# Mutating a nanobody at its interface with an archaeal winged helix-turn-helix regulator

An aspartate in a loop just beyond a helix sits at the centre of this site on the target, a winged helix-turn-helix transcriptional regulator from Archaea. It meets both a binding loop and the framework of the starting nanobody. All structures and effects on binding described here are a model's predictions, plausible but unmeasured.

Target sequence: MQGRIKLLKALADETRITIVQCLMDGERCACAIVPAVGKAQPTVSRHLRILEEAGVLESRRAGVNIWYRIRSKQTIQIMEILGIQKIETEVTCEECEHDE

Starting nanobody: EVQLVESGGGLVQAGGFLRLSCELRGSISRYGPMAWFRQAPGKEREFVAGMGSRRYYAEFVKGRFTISRDNAKSTVYLQMSSLKPEDTAIYFCARQYPGRGSRDPSEYDYWGRGTQVTVSS

Computed backbone of the complex, before any changes:
């Protein structure tokens, strides 16, 4: 129950929904997420931490870069029930393009 | 039931073209990474191209193949050009849900049955 409430609270924000929309098809490097969201980097970084702490996202380090992906199947299911579609973007950052 | 259905394989001359399709059927979400792998006789299954948050390709592709997605049809395509005899293999479609878009076949949850591509010299 409490973990589900924490997940719902983490999704109750326009910026955090936009971050999720960018990640619905797979992981992105943090440096690619910031411009795709269109907010200042410190703002996006704070929201990424909130989403990770709530179990919505998880991260991995590859070199000096951090990659995020949706961890929770429930997050994608909630987006679909609400009719919230992915955001398609080809934004990349050079430092992350060679990571596995 | 979740099913990946490949089509578009066949016999083609070197330098030729093929377009492979992979349709995702079933009650599973259409979101999540999808990828193409291939396996030639006597060889291990190897990554060809992936479609996650962005497109990514194996080094041997060298611009000859393009992956694309039609979310309305829940279908992923592999447009293959400048085909070589070395491209002869069974091509498999695979999917993660959710996932990061890995090049490692062991990380994929769902697999199609494959479609044969044969490139004659």
């Amino acid at each position: 129950m409490q973990g589900r409430i924490k997940l719902l609270k983490a999704l109750a924000d326009e910026t955090r929904i936009t971050i999720v929309q960018c990640l619905m098809d797979g992981e992105r490097c943090a440096c690619a997420i910031v411009p795709a969201v269109g907010k200042a980097q410190p703002t996006v970084s704070r929201h990424l931490r909130i989403l990770e702490e709530a179990g919505v996202l998880e991260s991995r380090r590859a070199g000096v870069n951090i990659w995020y992906r949706i961890r929770s199947k429930q997050t994608i299911q909630i987006m679909e029930i609400l009719g919230i579609q992915k955001i398609e973007t080809e934004v990349t950052c050079e430092e992350c393009e060679h990571d596995e | 039931e979740v099913q990946l259905v490949e089509s578009g394989g066949g016999l083609v001359q070197a330098g030729g073209f093929l377009r492979l399709s992979c349709e995702l059927r079933g009650s599973i979400s259409r979101y999540g990474p999808m990828a193409w792998f291939r396996q030639a006789p006597g060889k291990e299954r190897e990554f060809v191209a992936g479609m996650g948050s962005r497109r990514y390709y194996a080094e041997f592709v060298k611009g000859r193949f393009t992956i694309s997605r039609d979310n309305a049809k829940s279908t992923v395509y592999l447009q293959m050009s400048s085909l070589k005899p070395e491209d002869t293999a069974i091509y498999f479609c695979a999917r993660q849900y959710p996932g990061r878009g890995s090049r490692d076949p062991s990380e994929y949850d769902y697999w199609g049955r494959g479609t044969q591509v044969t490139v004659s010299s």

That aspartate, target D25, forms a salt bridge with binder R69, while CDR1 and CDR2 gather around target residues M24 to R28. Binder S29, Y31, Y97 and P98 rest against the target helix bearing K73, I76 and E80. Mutations always refer to the binder, and the starting design is the first lead.

## S53G + P98L

In CDR2, S53 hydrogen-bonds to the backbone of target G26 and E27 and lies against R28; in CDR3, P98 rests on target K73. Replacing them with glycine and leucine greatly reduces predicted binding, and no reliable pose emerges. Losing either the hydroxyl or the proline's rigidity could be responsible.

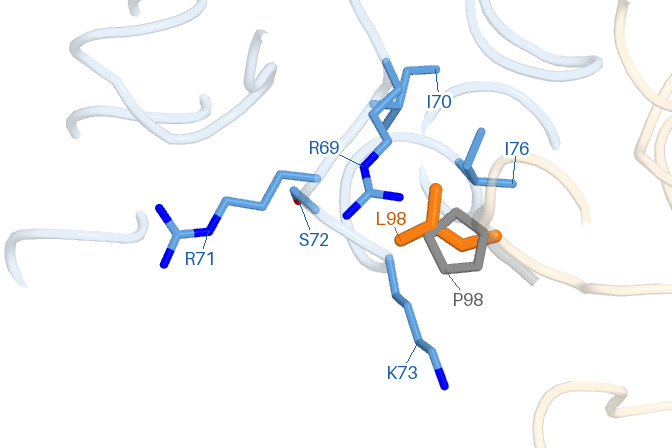
P98L beside target S72, K73 and I76, with the old side chain gray, the new one orange and target residues blue. Throughout, dashed lines are the polar contacts of just the one model drawn; only those that persist from model to model count as bonds in the text.

## G32H + G52W

Two glycines acquire rings. The backbone of G32 in CDR1 hydrogen-bonds to target M24 and D25, and G52 in CDR2 grazes D25. The variant is inferior by the score and cannot be placed with confidence. There may be too little room beside the target loop for one or both rings.

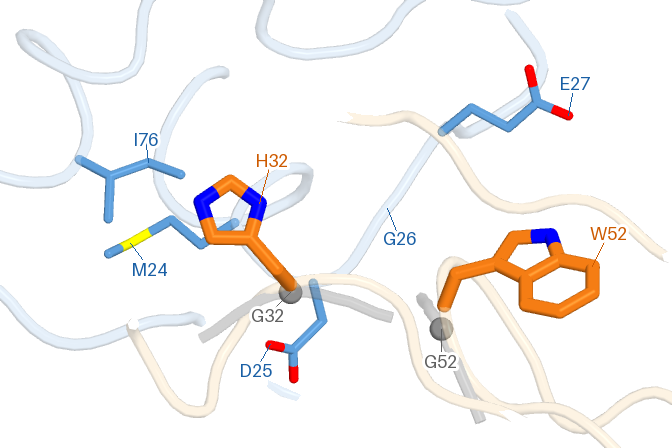
G32H + G52W laid onto the lead's pose, near target M24, D25 and G26.

## S53D + R55M

Aspartate replaces the serine bonded to the backbone of target G26 and E27, and methionine replaces R55, a CDR2 residue without a stable partner. Computed binding goes down, leaving the pose uncertain. Aspartate cannot donate serine's hydrogen bonds and may be repelled by target D25 and E27, although R55M could also contribute.

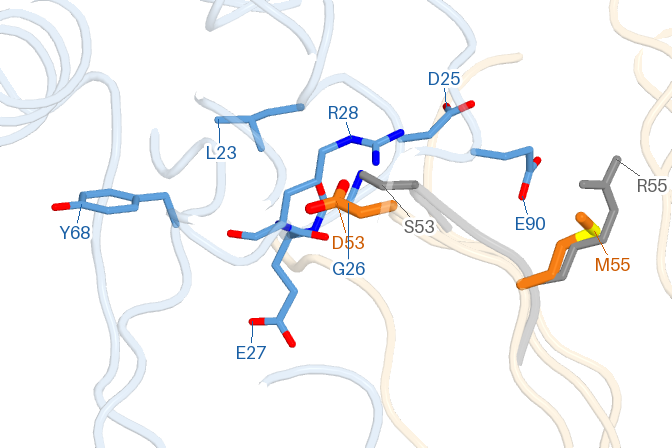
S53D + R55M superimposed on the lead's pose, with target D25, G26, E27 and R28.

## R100Q

R100 in CDR3 lies against target E27 and R69 and pairs its backbone with that of E27, but it also approaches the like charge of target R60. With glutamine here, predicted binding is sharply reduced and no dependable complex forms. Arginine's reach and its charge near E27 probably outweigh any repulsion.

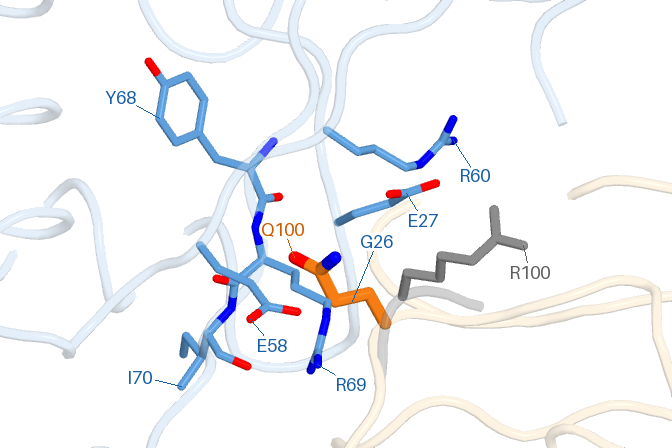
R100Q laid onto the lead's pose, among target E27, R60 and R69.

## S29M

This mutation puts methionine in place of the CDR1 serine that hydrogen-bonds to target E80. The result is inferior by the score, with no well-defined pose. A longer, nonpolar side chain is presumably a poor substitute for a hydroxyl facing a carboxylate.

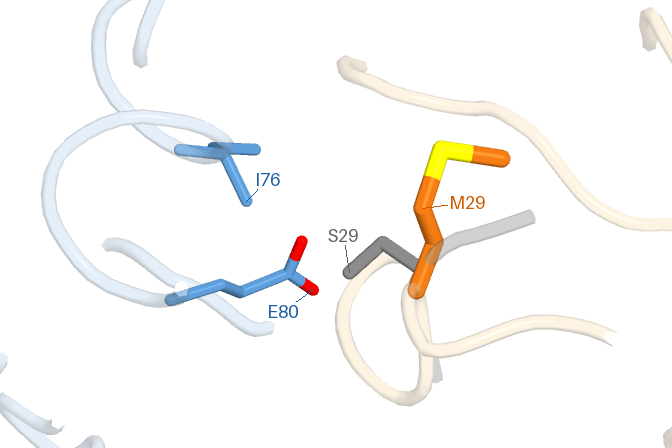
S29M next to target I76 and E80.

## Y97I + P98H

Both CDR3 residues lean on the target helix, Y97 against K73 and I76 and P98 against K73. Computed binding goes down steeply with isoleucine and histidine, and the binder's placement becomes unclear. The tyrosine and proline rings may cover this surface better, though their contributions cannot be separated here.

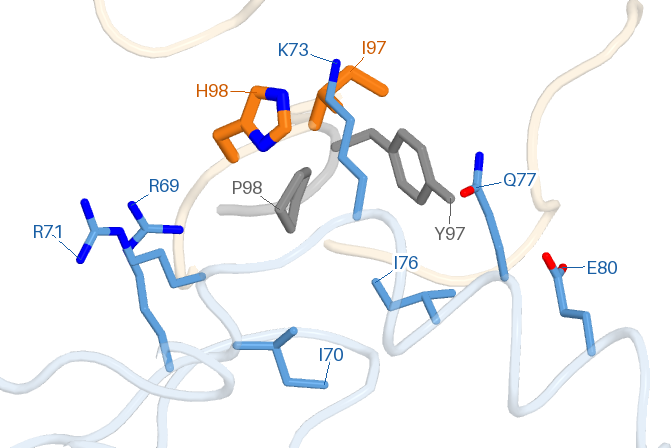
Y97I + P98H superimposed on the lead's pose, facing target K73, I76 and E80.

## Y56R + R103K

Neither Y56 in CDR2 nor R103 in CDR3 has a lasting contact with the target. When they become arginine and lysine, predicted binding is improved, and this variant becomes the current lead.

Both new side chains form salt bridges with target E100, suggesting that the acidic C-terminal tail rewards well-placed positive charge; neither mutation can be credited alone. Binder P98 also gains contact with target S72, while binder R54 leaves target E97 and binder R100 loses its backbone bond to target E27.

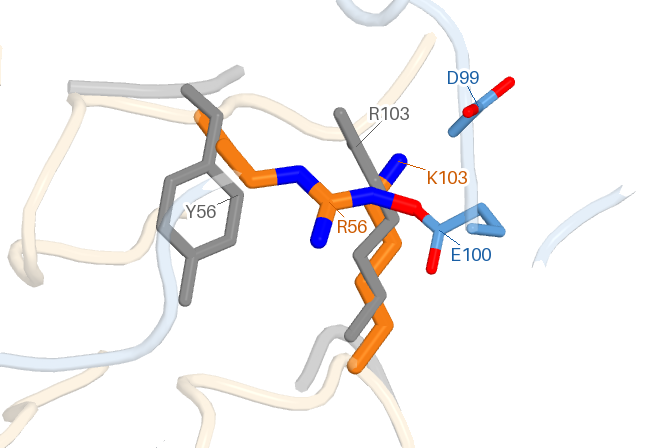
Y56R + R103K with target D99 and E100.

## M51K

M51, another CDR2 residue with no persistent target contact, changes to lysine. The variant is superior by the score and is carried forward. K51 forms a salt bridge with target E88, the likely source of the gain. Meanwhile binder N71 gives up a hydrogen bond to E88, and binder S53 shifts its bond from the backbone of target E27 to that of G26.

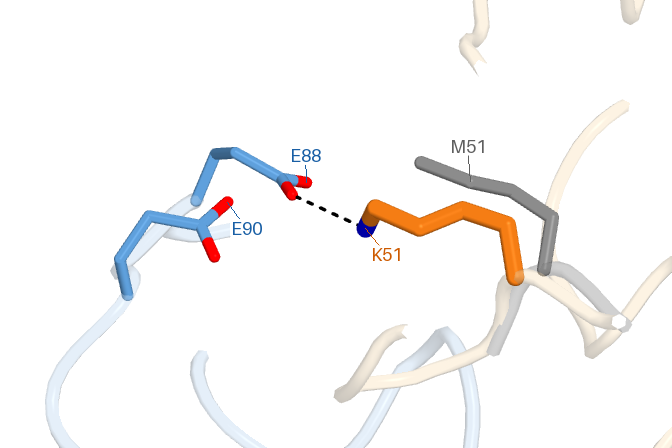
M51K near target E88 and E90.

## K51G

Glycine now removes the side chain paired with target E88. Predicted binding is strongly reduced. G51 makes no sustained contact, binder N71 loses a bond to target K86, and binder P98 parts from target S72. A new salt bridge between binder R56 and target E27 apparently cannot offset these losses, and glycine may also loosen CDR2.

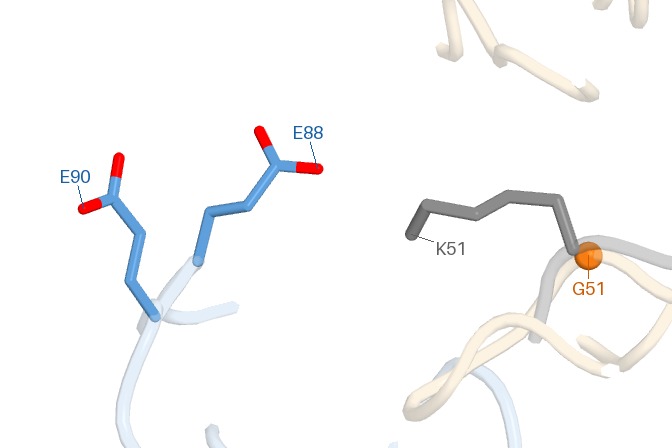
K51G near target E88 and E90.

## G32Y + R54V

G32 holds target M24 and D25 through its backbone. R54 in CDR2 lies on target W67, close to R60, and hydrogen-bonds to the backbone of target E97 and D99. The double mutant is far inferior by the score.

The pose shifts: Y32 meets target I76, and V54 only brushes target T92. Despite some new CDR1 contacts, binder Y31 leaves target I76 and E80, and binder P33 leaves target G26. Bulk at position 32, loss of the arginine's hold on the tail, or both could explain the movement.

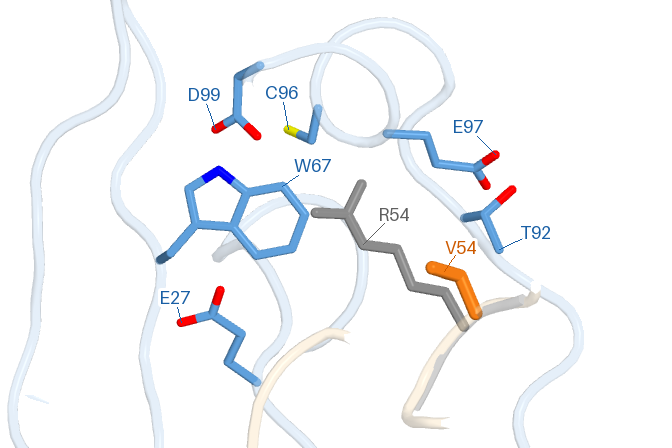
R54V with target W67, T92, E97 and D99.

## G52Q

G52, only lightly in contact with target D25, becomes glutamine. Computed binding goes down markedly, and no convincing pose remains. As with the earlier tryptophan, the position may lack space for a side chain or need a backbone conformation that favors glycine.

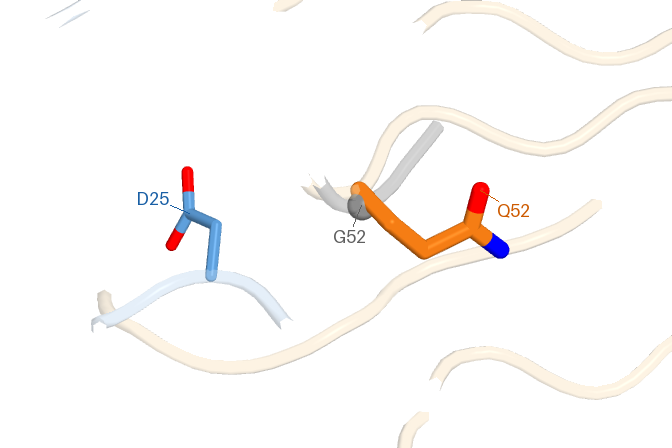
G52Q beside target D25.

## S29N + R56L

These mutations replace the serine bonded to target E80 and the arginine paired with target E100. Predicted binding is much reduced. N29 lies against target I76 and E80, with a backbone hydrogen bond to the latter, while L56 merely skims target D99. Binder Y31 moves from the target helix toward D25 and Q85, and binder G32 loses its bond to target M24. Both the rearranged CDR1 and the missing salt bridge are plausible causes.

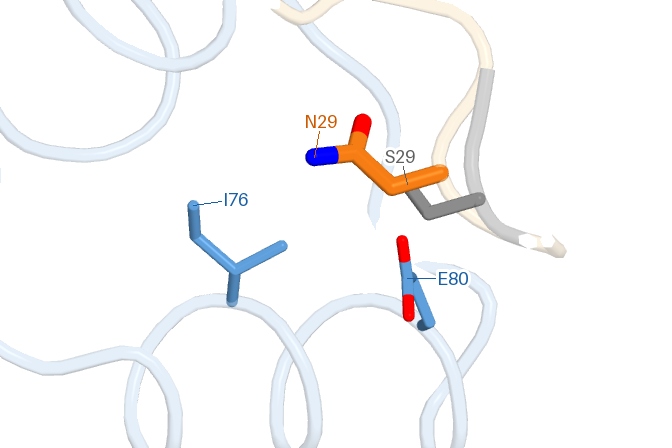
S29N against target I76 and E80.

## R30W + S53N

R30 in CDR1 has only glancing contact with target D25 and E80, whereas S53 touches and hydrogen-bonds to target G26 and R28. With tryptophan and asparagine in their places, computed binding goes up, and the variant takes over as the current lead.

W30 remains peripheral, near target D25 and K86. N53 hydrogen-bonds to the backbone of target C22, D25 and G26 and also to R28. An amide both donates and accepts hydrogen bonds, which may suit this loop, although S53N is not tested alone. Elsewhere, binder R54, N71 and Y97 gain contacts with target E27, E88 and E80, respectively. Binder K51 loses its salt bridge, and R54 its bond to target E97.

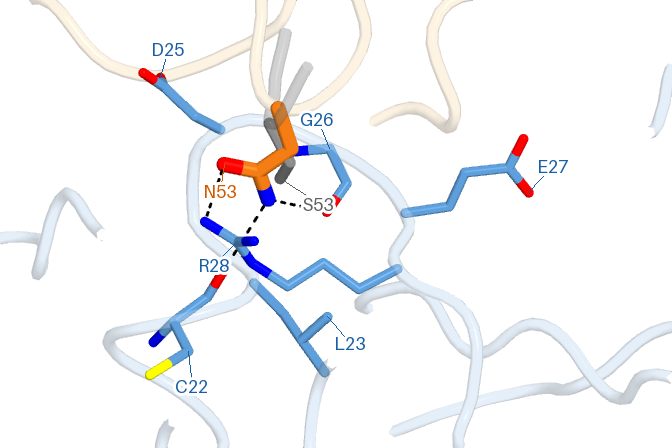
S53N among target C22, D25, G26 and R28.

## S29D + G99V

S29 hydrogen-bonds to target E80, and G99 in CDR3 sits at the edge of contact with target G26, E27 and R69. Aspartate and valine make the design far inferior by the score. D29 loses the bond and only grazes target Q85, while V99 scarcely reaches target R69. Repulsion from E80 is a likely factor, and a branched residue may also strain CDR3.

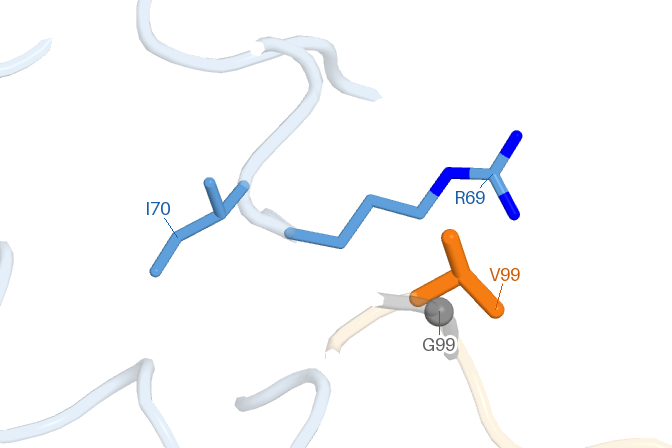
G99V near target R69 and I70.

## Y31D + N53D

Aspartates replace Y31, which nestles among target M24, I76, E80 and K86, and N53, which bonds along the target's D25 loop. Predicted binding is severely reduced, and the model settles on no trustworthy arrangement. The pair removes an aromatic surface and a hydrogen-bond donor while adding negative charge near target carboxylates, any of which could matter.

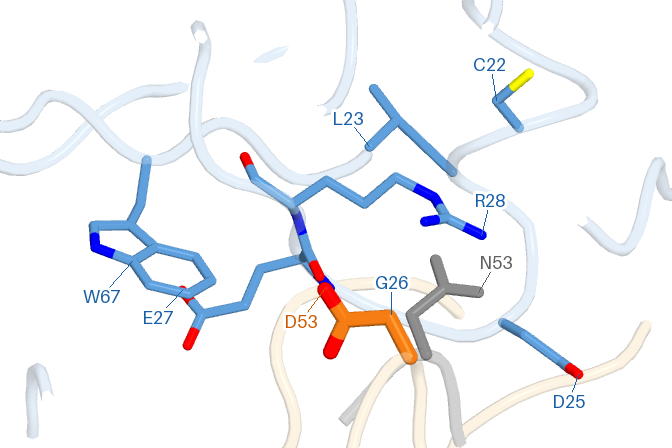
N53D laid onto the lead's pose, with target C22, D25, G26 and R28.

## P33R

P33 in CDR1 fits against target D25 and G26. On its mutation to arginine, computed binding goes down substantially. R33 hardly touches D25, despite their opposite charges. Binder Y97 loses its bond to target E80 and binder P98 moves from target K73 to M24, although other hydrogen bonds appear. Proline's compact shape seems more useful here than charge.

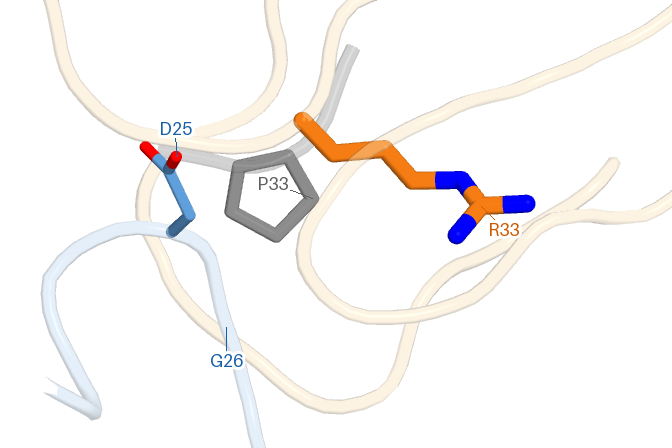
P33R beside target D25 and G26.

## Y97R

In the current lead, Y97 lies on target K73 and I76 and hydrogen-bonds to E80. An arginine at this position is far inferior by the score and yields no credible pose. It could in principle pair with E80, but it lacks the aromatic ring and may be repelled by K73.

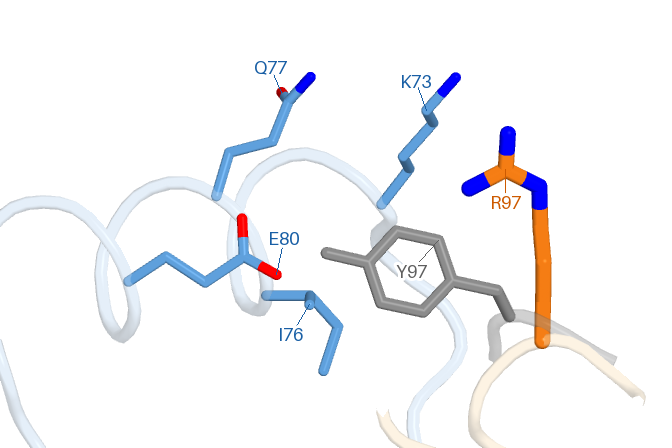
Y97R facing target K73, I76, Q77 and E80.

## R30W + M51K + S53N + Y56R + R103K

The best design overall combines these mutations. Its predicted binding is greatly improved over the start, and its interface is modelled with moderate confidence.

Final sequence: EVQLVESGGGLVQAGGFLRLSCELRGSISWYGPMAWFRQAPGKEREFVAGKGNRRRYAEFVKGRFTISRDNAKSTVYLQMSSLKPEDTAIYFCARQYPGRGSKDPSEYDYWGRGTQVTVSS

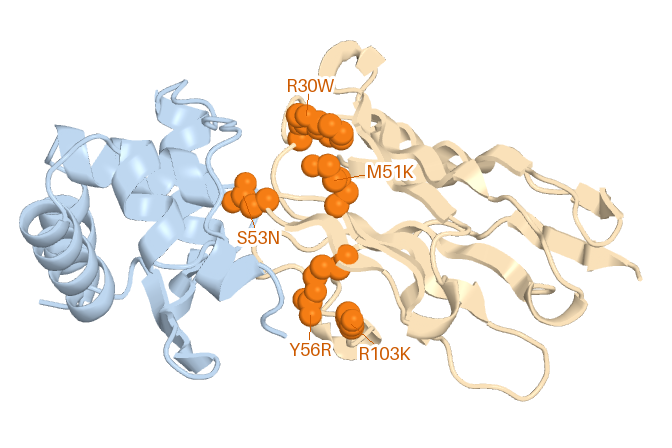
The whole final complex, with the target pale blue, the binder pale orange and side chains that differ from the start as orange spheres.

The predictions favor a close fit around the target's D25 loop: glycine at binder positions 32 and 52, proline at 33, and a neutral hydrogen-bonding residue at 53, asparagine in the best design. Binder R69 pairs with D25 itself, and binder R100 lies alongside target E27. Against the target helix, they favor tyrosines at binder positions 31 and 97, proline at 98, and serine at 29 to bond with target E80. The evidence for positions 31, 32, 53 and 98 comes only from paired mutations, and binder R69 is never varied.

Around this core, the predictions favor positive side chains toward the target's acidic residues, with arginines at binder positions 54 and 56, likewise tested only in pairs, and lysine at 51, although its salt bridge is absent from the final model. They disfavor new acidic residues near target D25, E27 or E80, bulk in place of the interface glycines and prolines, and removal of the aromatic rings that cover target I76.